# Shaping a minibinder against a nematode RWD domain-containing protein

The target was an RWD domain-containing protein from the nematode family Panagrolaimidae, and the sequence used may represent only one domain of it.

Target sequence: MDPKDEQQQLDELMVLESVYNNELEVINRKYPNIEVKLTFPTVPEGAQHNFAPEYLFDVSLIAKLPKKYPDELPILSLEGLTEGLNEEANKRLLQELNSIAEQNLGMPMVYAVASELTDKLEKLVKKTANDKYEAEMDARRKEEEEAFKEYEADKVTVESFATWRKAFEEEMRPLKEAMKKALKAKTEGRLTGKQMFLQDKLLGISDLKLIENDKEPISEEFNDKLVVDGIEVDESLFQDDVELPDSDEED

The site was mostly helical, with aromatic and aliphatic side chains set among many charged ones. Against it lay a 69-residue minibinder built from two helices.

Starting binder sequence: SFEDMSIEQLEDKIEANIEELIRLEDELEELLENGIENDEPEAISIWFQMYYVFRQIVELAAILEEKQQ

Backbone model:
Amino acid sequence: MDPKDEQQQLDELMVLESVYNNELEVINRKYPNIEVKLTFPTVPEGAQHNFAPEYLFDVSLIAKLPKKYPDELPILSLEGLTEGLNEEANKRLLQELNSIAEQNLGMPMVYAVASELTDKLEKLVKKTANDKYEAEMDARRKEEEEAFKEYEADKVTVESFATWRKAFEEEMRPLKEAMKKALKAKTEGRLTGKQMFLQDKLLGISDLKLIENDKEPISEEFNDKLVVDGIEVDESLFQDDVELPDSDEED
Amino acid sequence: SFEDMSIEQLEDKIEANIEELIRLEDELEELLENGIENDEPEAISIWFQMYYVFRQIVELAAILEEKQQ
Repeated sequence: MDPKDEQQQLDELMVLESVYNNELEVINRKYPNIEVKLTFPTVPEGAQHNFAPEYLFDVSLIAKLPKKYPDELPILSLEGLTEGLNEEANKRLLQELNSIAEQNLGMPMVYAVASELTDKLEKLVKKTANDKYEAEMDARRKEEEEAFKEYEADKVTVESFATWRKAFEEEMRPLKEAMKKALKAKTEGRLTGKQMFLQDKLLGISDLKLIENDKEPISEEFNDKLVVDGIEVDESLFQDDVELPDSDEED
Repeated sequence: SFEDMSIEQLEDKIEANIEELIRLEDELEELLENGIENDEPEAISIWFQMYYVFRQIVELAAILEEKQQ
């Protein structure tokens, strides 16, 4: 038994108890098998409203202190991350925490590892959500490219494309007006890009109300349908001038 | 899914897609200035790419609005 190592580990435990009172569970206080569990939410309470509920869960760091710790590395494991995200995320984050422990070898390091864990958890859920988005967009792009090839092979004509293009230009008009206003405001030094987008979103809603005021209620329902469905390559083409019967009549 | 993204991530993606739409419009304008017509394959391809990007902007904006209620 090395009294220095035991006292050093007990001193660290006292520090952890003072810093992490609500997060810390002491599983075993008996040297040389001291074991602690530190539990953290993936996202700090103040920021949780920015995340989907499936990303809001607890992750526990388990640290077992071997006889010669801190001259030896702690035995680290994570609970809750595999179930909350996936096994690859668990393995990767644990590998990073072990790297931090190696950098602190010779000194009490559980606080440093726990601090790194909390910093990385929010970043990890942000990255996971972004990766899902990117994978979904790649899959949708592939599906749309295949649908476009089938459409092109079947029925694309010069007249059909021109009708579709005109309808699409009308759909874009509210966004293009919002972009023009954003460019003007940016040139005058008034707004950031994010503020310009927020303003543009509100103008997009205002354009729907303007369409109501022009007594074209179908146009408002179209915009909602297009947003909700995301679907209607062929349905989006009929929004306006295509429905005018005169378009096909060359008298 | 888009609902998995934070408000900040949604805003960043919308901005990126707006930038891509502008780039595609510039590319289309260059083709038209060089004598390519809108009904030629090169221009048609860009029109469909613009439509795809536009649809993403609209969908992301709707989700962002829902999250900000």

All structures and binding outcomes described here were estimated by computation, and none was measured. In the starting model, the binder's N-terminal loop rested near target Y133, and its first helix formed salt bridges with target K126, E134, K176 and K194. Its second helix laid W47, F48, Y51 and F54 along a hydrophobic surface that included target F161, W164 and F168. Each variant was made from the best design so far.

## Charged residues around the helices

The first variant combined D39E, at a loop position touching target V158, with Q56R, where the glutamine lay against target M137. The modelled interface improved, and both mutations were carried forward. In a shifted pose, both positions kept their neighbors, while E39 formed a salt bridge with target R165 and R56 with target E144. Binder F2 also gained contact with target E136 and R140. The new charge pairs probably outweighed the closeness of R56 to the positive target R140, although neither mutation was tested alone.

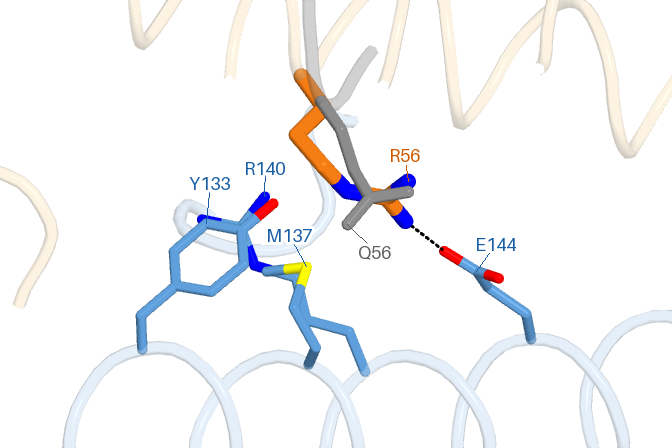
Q56R is shown with the old side chain in gray, the new one in orange, and target Y133, M137, R140 and E144 in blue. Here and below, any dashes link polar atoms that lie close in one sampled model; a bond that most other predictions lack is treated as absent in the text.

E15G and R55K replaced residues that formed salt bridges with target K194 and E212, respectively. The pair was predicted to be tolerated but brought no gain and was not kept. G15 only grazed the target, whereas K55 found a new partner in target E171. Added packing by binder D12, I14 and I18 may have offset the missing glutamate.

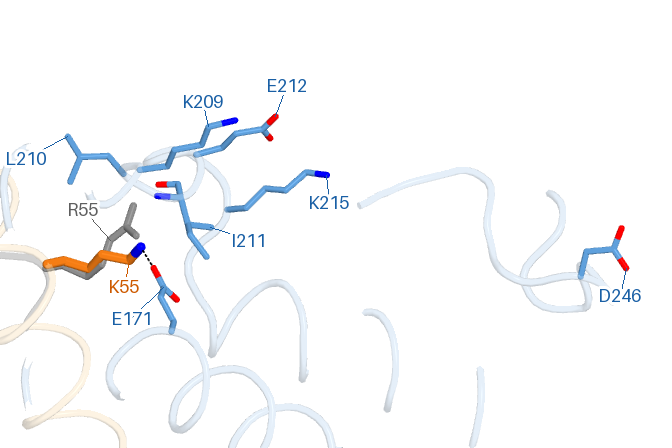
R55K is shown with nearby target residues, including E171, K209 and E212.

N17Y altered an asparagine hydrogen-bonded to target Y133, and E39K reversed the charge paired with target R165. This variant came out behind in the prediction and was discarded. The pose moved, both polar interactions disappeared, and Y17 merely brushed target M137. A lysine is a poor neighbor for an arginine, and the tyrosine may have been too bulky, so either could have been responsible.

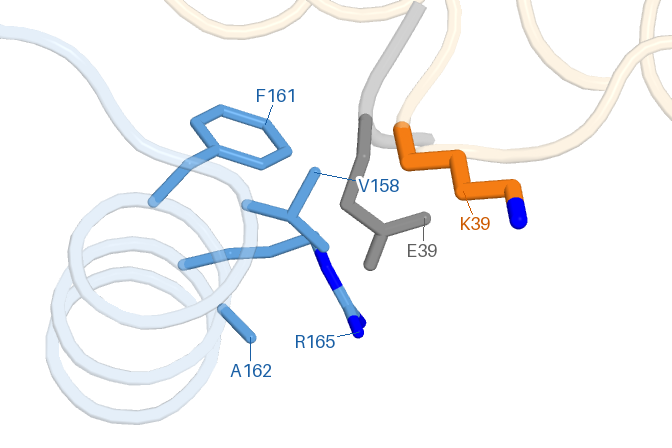
E39K appears beside target V158, F161, A162 and R165.

## The aromatic face and its flanks

I7P changed a residue touching target N50, while F48N replaced a ring nestled among target F148, Y151, F161, W164 and F222. The modelled interface deteriorated, and the variant was dropped. In the altered pose P7 still met target N50, but N48 reached only target F148. A small polar amide probably could not fill the aromatic pocket, though proline may also have disturbed the start of the first helix.

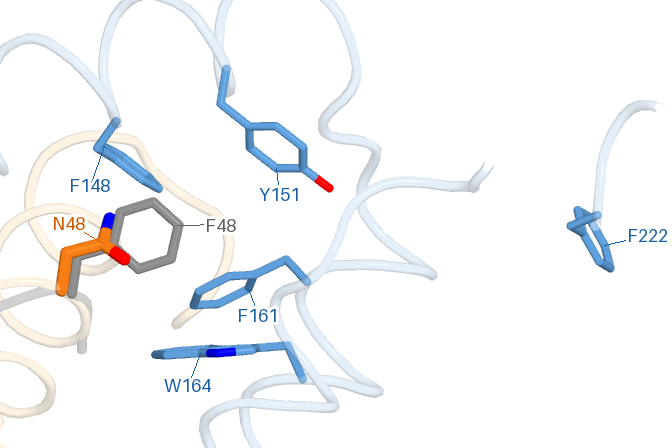
F48N is shown among target F148, Y151, F161, W164 and F222.

F54Y added a hydroxyl to a ring lying against target F168, E171, M172, L175 and L208, and L64F enlarged a residue that skimmed target L202. The computed result was essentially unchanged, so neither was retained. Y54 gave up target L208 for a hydrogen bond to the backbone of target E171, apparently an even trade. F64 found no lasting partner.

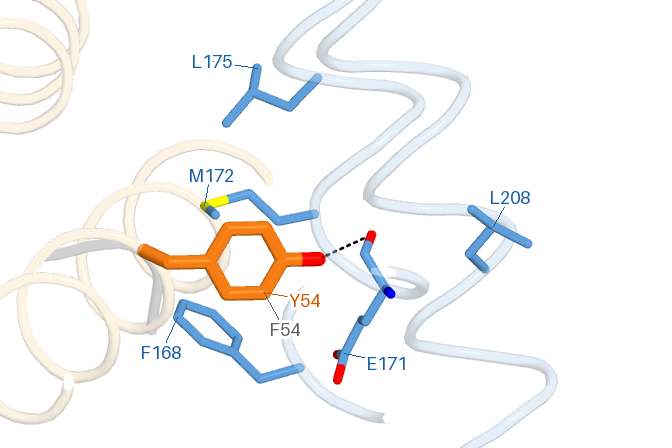
F54Y is drawn with target F168, E171, M172, L175 and L208.

R55K, at the arginine paired with target E212, was next combined with A62G, at an alanine touching target K209. The variant came out level in the prediction and was set aside. K55 again switched to target E171, G62 had no stable contact, and binder E15 lost its bridge to target K194. Position 55 seemed able to use either acidic partner.

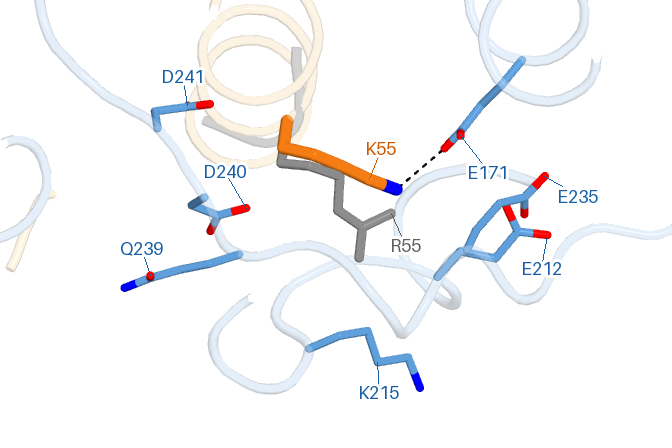
R55K appears with target residues including E171, E212 and K215.

F2L shortened a side chain spanning target Y133, E136, M137 and R140. With it came E8D, at a salt bridge to target K126, and E65K, at a hydrogen bond to target S206. The combination was computed to be neutral and was not adopted. L2 retained only target Y133, D8 lost steady contact, and K65 paired with target D207. Either that pairing compensated or the lost contacts contributed little.

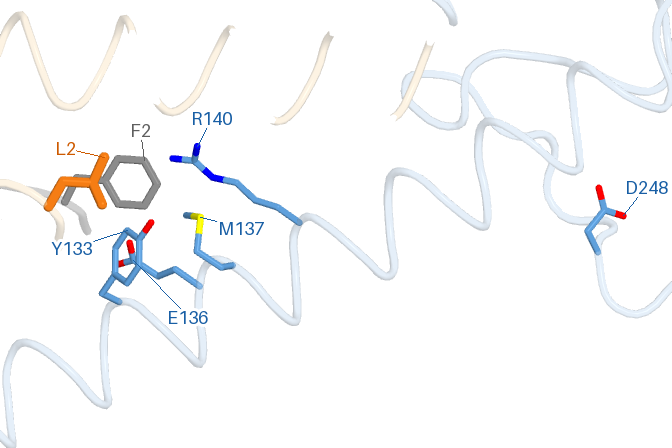
F2L is shown with target residues including Y133, E136, M137 and R140.

I7L, D12R and I44L changed, respectively, a contact with target N50, a salt bridge with target K194, and packing against target F148, Y151 and F161. Together they were predicted to be damaging and were rejected. The binder could not be placed reliably, leaving no contacts to interpret. Repulsion between R12 and target K194 was one plausible cause.

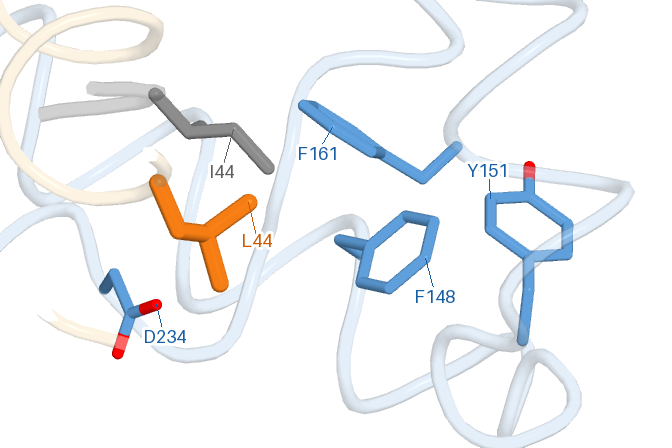
I44L is drawn with target residues including F148, Y151 and F161.

I18V trimmed a residue touching target M179 and F197, P41A replaced a proline grazing target F148, and I44A shortened the side chain against target F148, Y151 and F161. The set was computed to be unfavorable and was not kept. Again the binder's position was uncertain, so reduced hydrophobic packing remained only a tentative explanation.

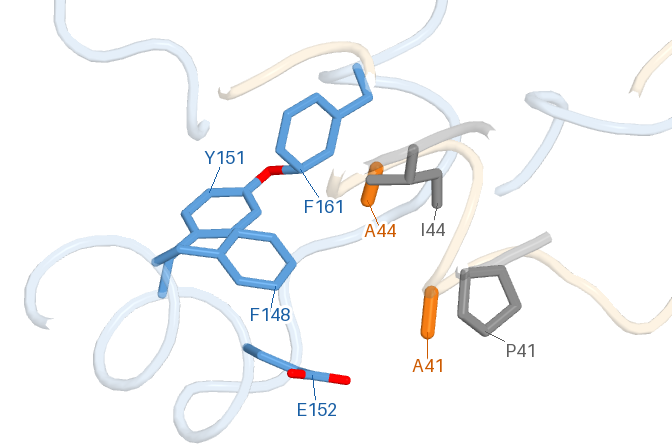
I44A and P41A appear with target F148, Y151, E152 and F161.

## The first helix and the chain ends

E11I and I14L altered residues that both rested on target L198. The modelled interface held about steady, and the best design so far stood. I11 packed against target K194 and L198, but L14 made no persistent contact and binder E15 lost its salt bridge. The gains and losses may have cancelled.

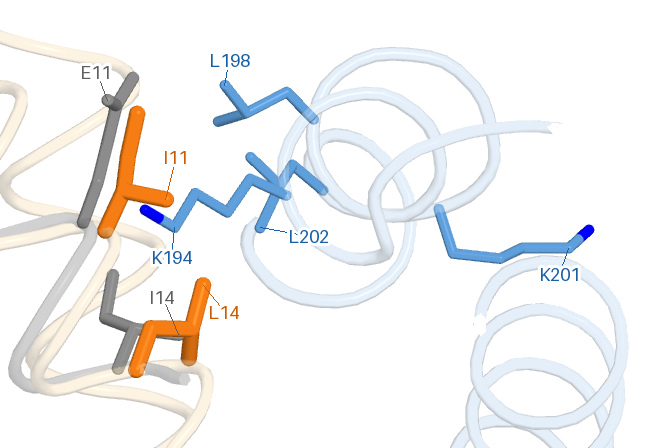
E11I and I14L are shown near target K194, L198, K201 and L202.

M5L changed a loop residue lying on target A129 and Y133, while R23S replaced an arginine with no regular target partner. The pair was predicted to be advantageous and was carried forward. L5 kept the same neighbors and S23 remained unengaged, while binder V58 moved from target I205 and K209 to L208. These contacts did not readily explain the gain.

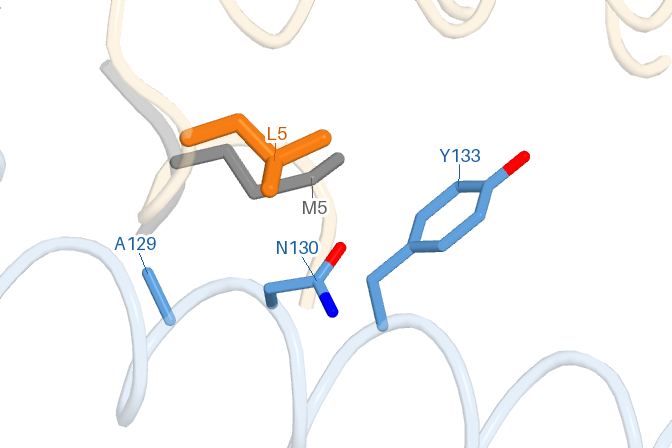
M5L is drawn beside target A129, N130 and Y133.

The next variant carried I18E at a contact with target M179, E19Q at a position without a steady partner, and K67F at a lysine that scarcely reached target N50. It came out ahead in the prediction and became the best design so far. E18 still touched target M179 and Q19 stayed free, but F67 settled against target N50, F51 and A52. Binder I7 also gained a hydrogen bond between its backbone and that of target N50. A flat ring covering this patch was a likely contributor, although its effect was not isolated.

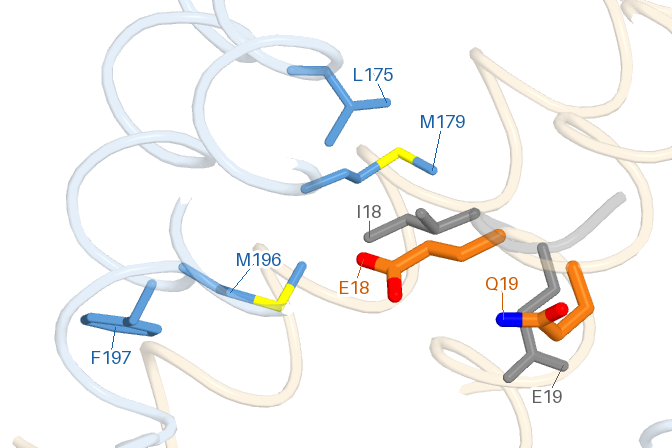
I18E and E19Q appear with target L175, M179, M196 and F197.

## Along the second helix and its neighbors

I7V shortened the residue against target N50, and I44M replaced the isoleucine on target Y151 and F161. The combination was computed to be favorable, and both mutations were kept. Both positions preserved their contacts, while binder E25 added packing against target K176 and binder E39 lost its bridge to target R165. Flexible methionine may have fitted the rings more comfortably, but the contacts left the cause open.

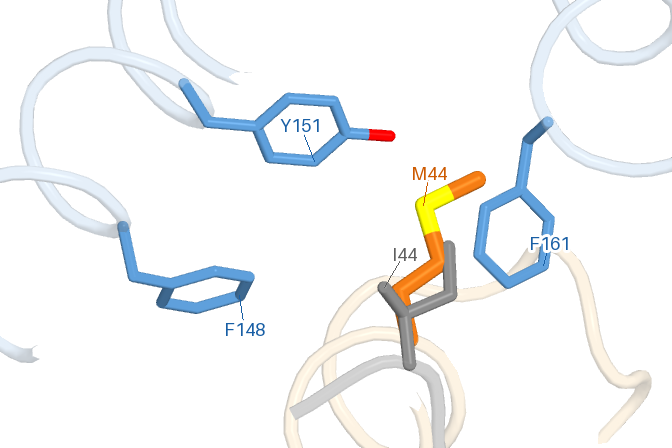
I44M is shown next to target F148, Y151 and F161.

E25D shortened the acid paired with target K176, and M50R placed a charge where methionine met target F168 and M172. The prediction showed no appreciable change, and neither was adopted. D25 kept its salt bridge. R50 stayed on target F168 and paired with target E169, but it left target M172 and lay near the positive target K176, which probably offset the benefit.

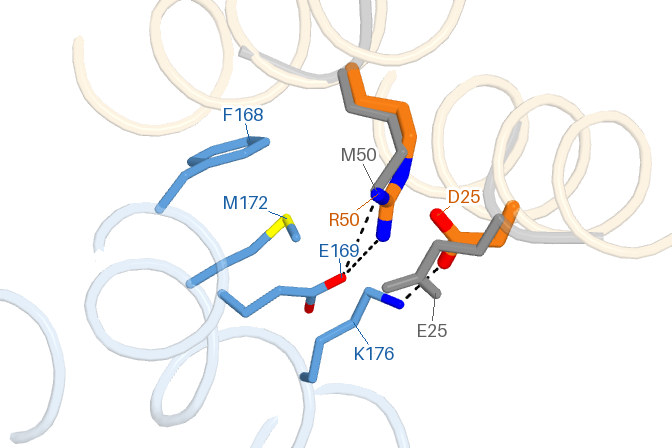
M50R and E25D are drawn with target F168, E169, M172 and K176.

S45D and V58K introduced charges at positions touching target F148 and I205, respectively. They were predicted to be tolerated, without displacing the best design so far. D45 remained against target F148, and K58 exchanged hydrophobic packing for a salt bridge with target E171, seemingly of similar worth.

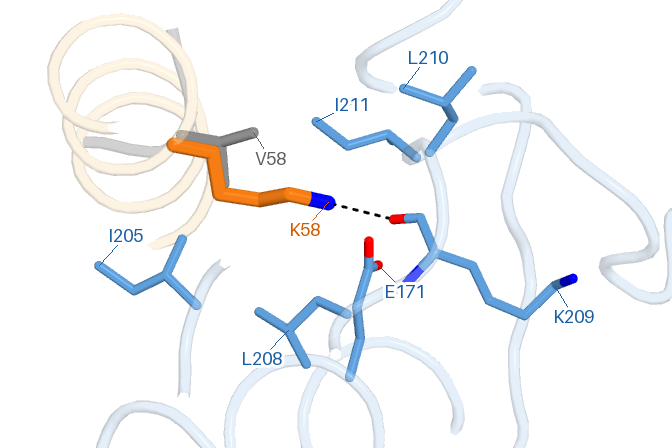
V58K appears with target residues including E171, I205 and L208.

N17W enlarged the residue hydrogen-bonded to target Y133, and Q68M replaced a glutamine in faint contact with target L202. The modelled interface deteriorated, so both were discarded. W17 retained the hydrogen bond and M68 reached target L198, but binder M44 and F48 lost target Y151, and binder S45 lost target F148. Both variants with a large ring at position 17 fared worse, suggesting that bulk there was unwelcome, though each carried another mutation.

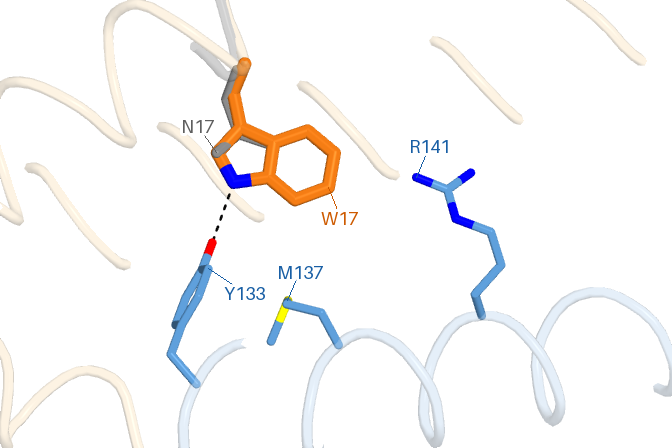
N17W is shown beside target Y133, M137 and R141.

F2N replaced the ring across target Y133, E136, M137 and R140, and F67R replaced the ring on target N50 and F51. This variant fell behind in the prediction and was not retained. N2 touched only target Y133, R67 touched only target A52, and binder N17 lost its hydrogen bond. Leucine at position 2 had shed the same contacts in a tolerated variant, so the likelier causes were the polarity of N2 or the loss of F67.

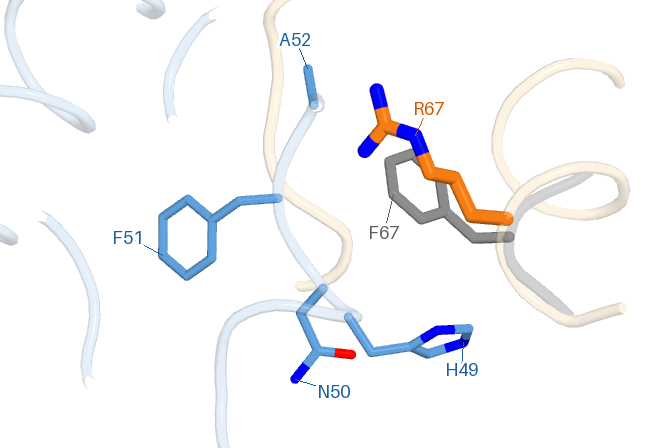
F67R is drawn with target H49, N50, F51 and A52.

## The interface as a whole

The best design overall carried M5L, I7V, I18E, E19Q, R23S, D39E, I44M, Q56R and K67F. It came out far ahead of the starting binder in the prediction, and its interface was modelled with confidence.

Final binder sequence: SFEDLSVEQLEDKIEANEQELISLEDELEELLENGIENEEPEAMSIWFQMYYVFRRIVELAAILEEFQQ

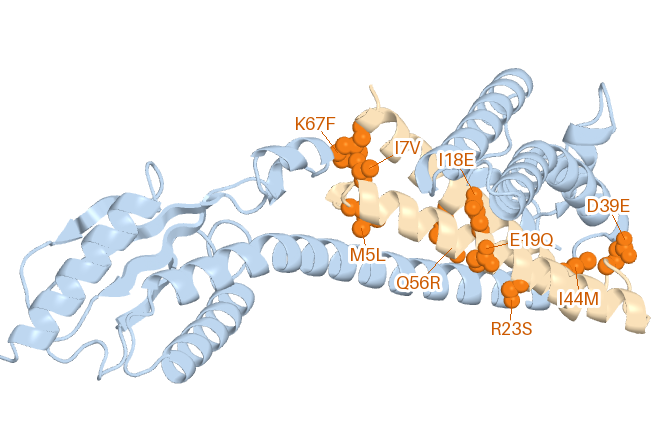
The final complex is shown with the target in pale blue, the binder in pale orange, and side chains that differ from the start as orange spheres.

The predictions favored a broad hydrophobic face on the binder's second helix. M44 and the aromatic F48 met the target rings around Y151 and F161, while binder W47 and Y51, which were never varied, continued that face toward a phenylalanine or tyrosine at position 54. At the chain ends, the favored designs had hydrophobic residues at positions 2 and 5 against target Y133, and a phenylalanine at position 67 against target N50 and F51.

Around these patches, the predictions favored complementary charges: binder R56 near target E144, and acidic binder residues at positions 12, 25 and 39 near target K194, K176 and R165. Binder positions 50, 55 and 58 accepted positive side chains that found acidic partners, without a net gain. Because mutations were always tested in groups, the features to avoid remained inferences: positive charge at binder position 12 or 39, a bulky ring at 17, proline at 7, alanine at 44, and polar replacements for the phenylalanines at 2, 48 and 67.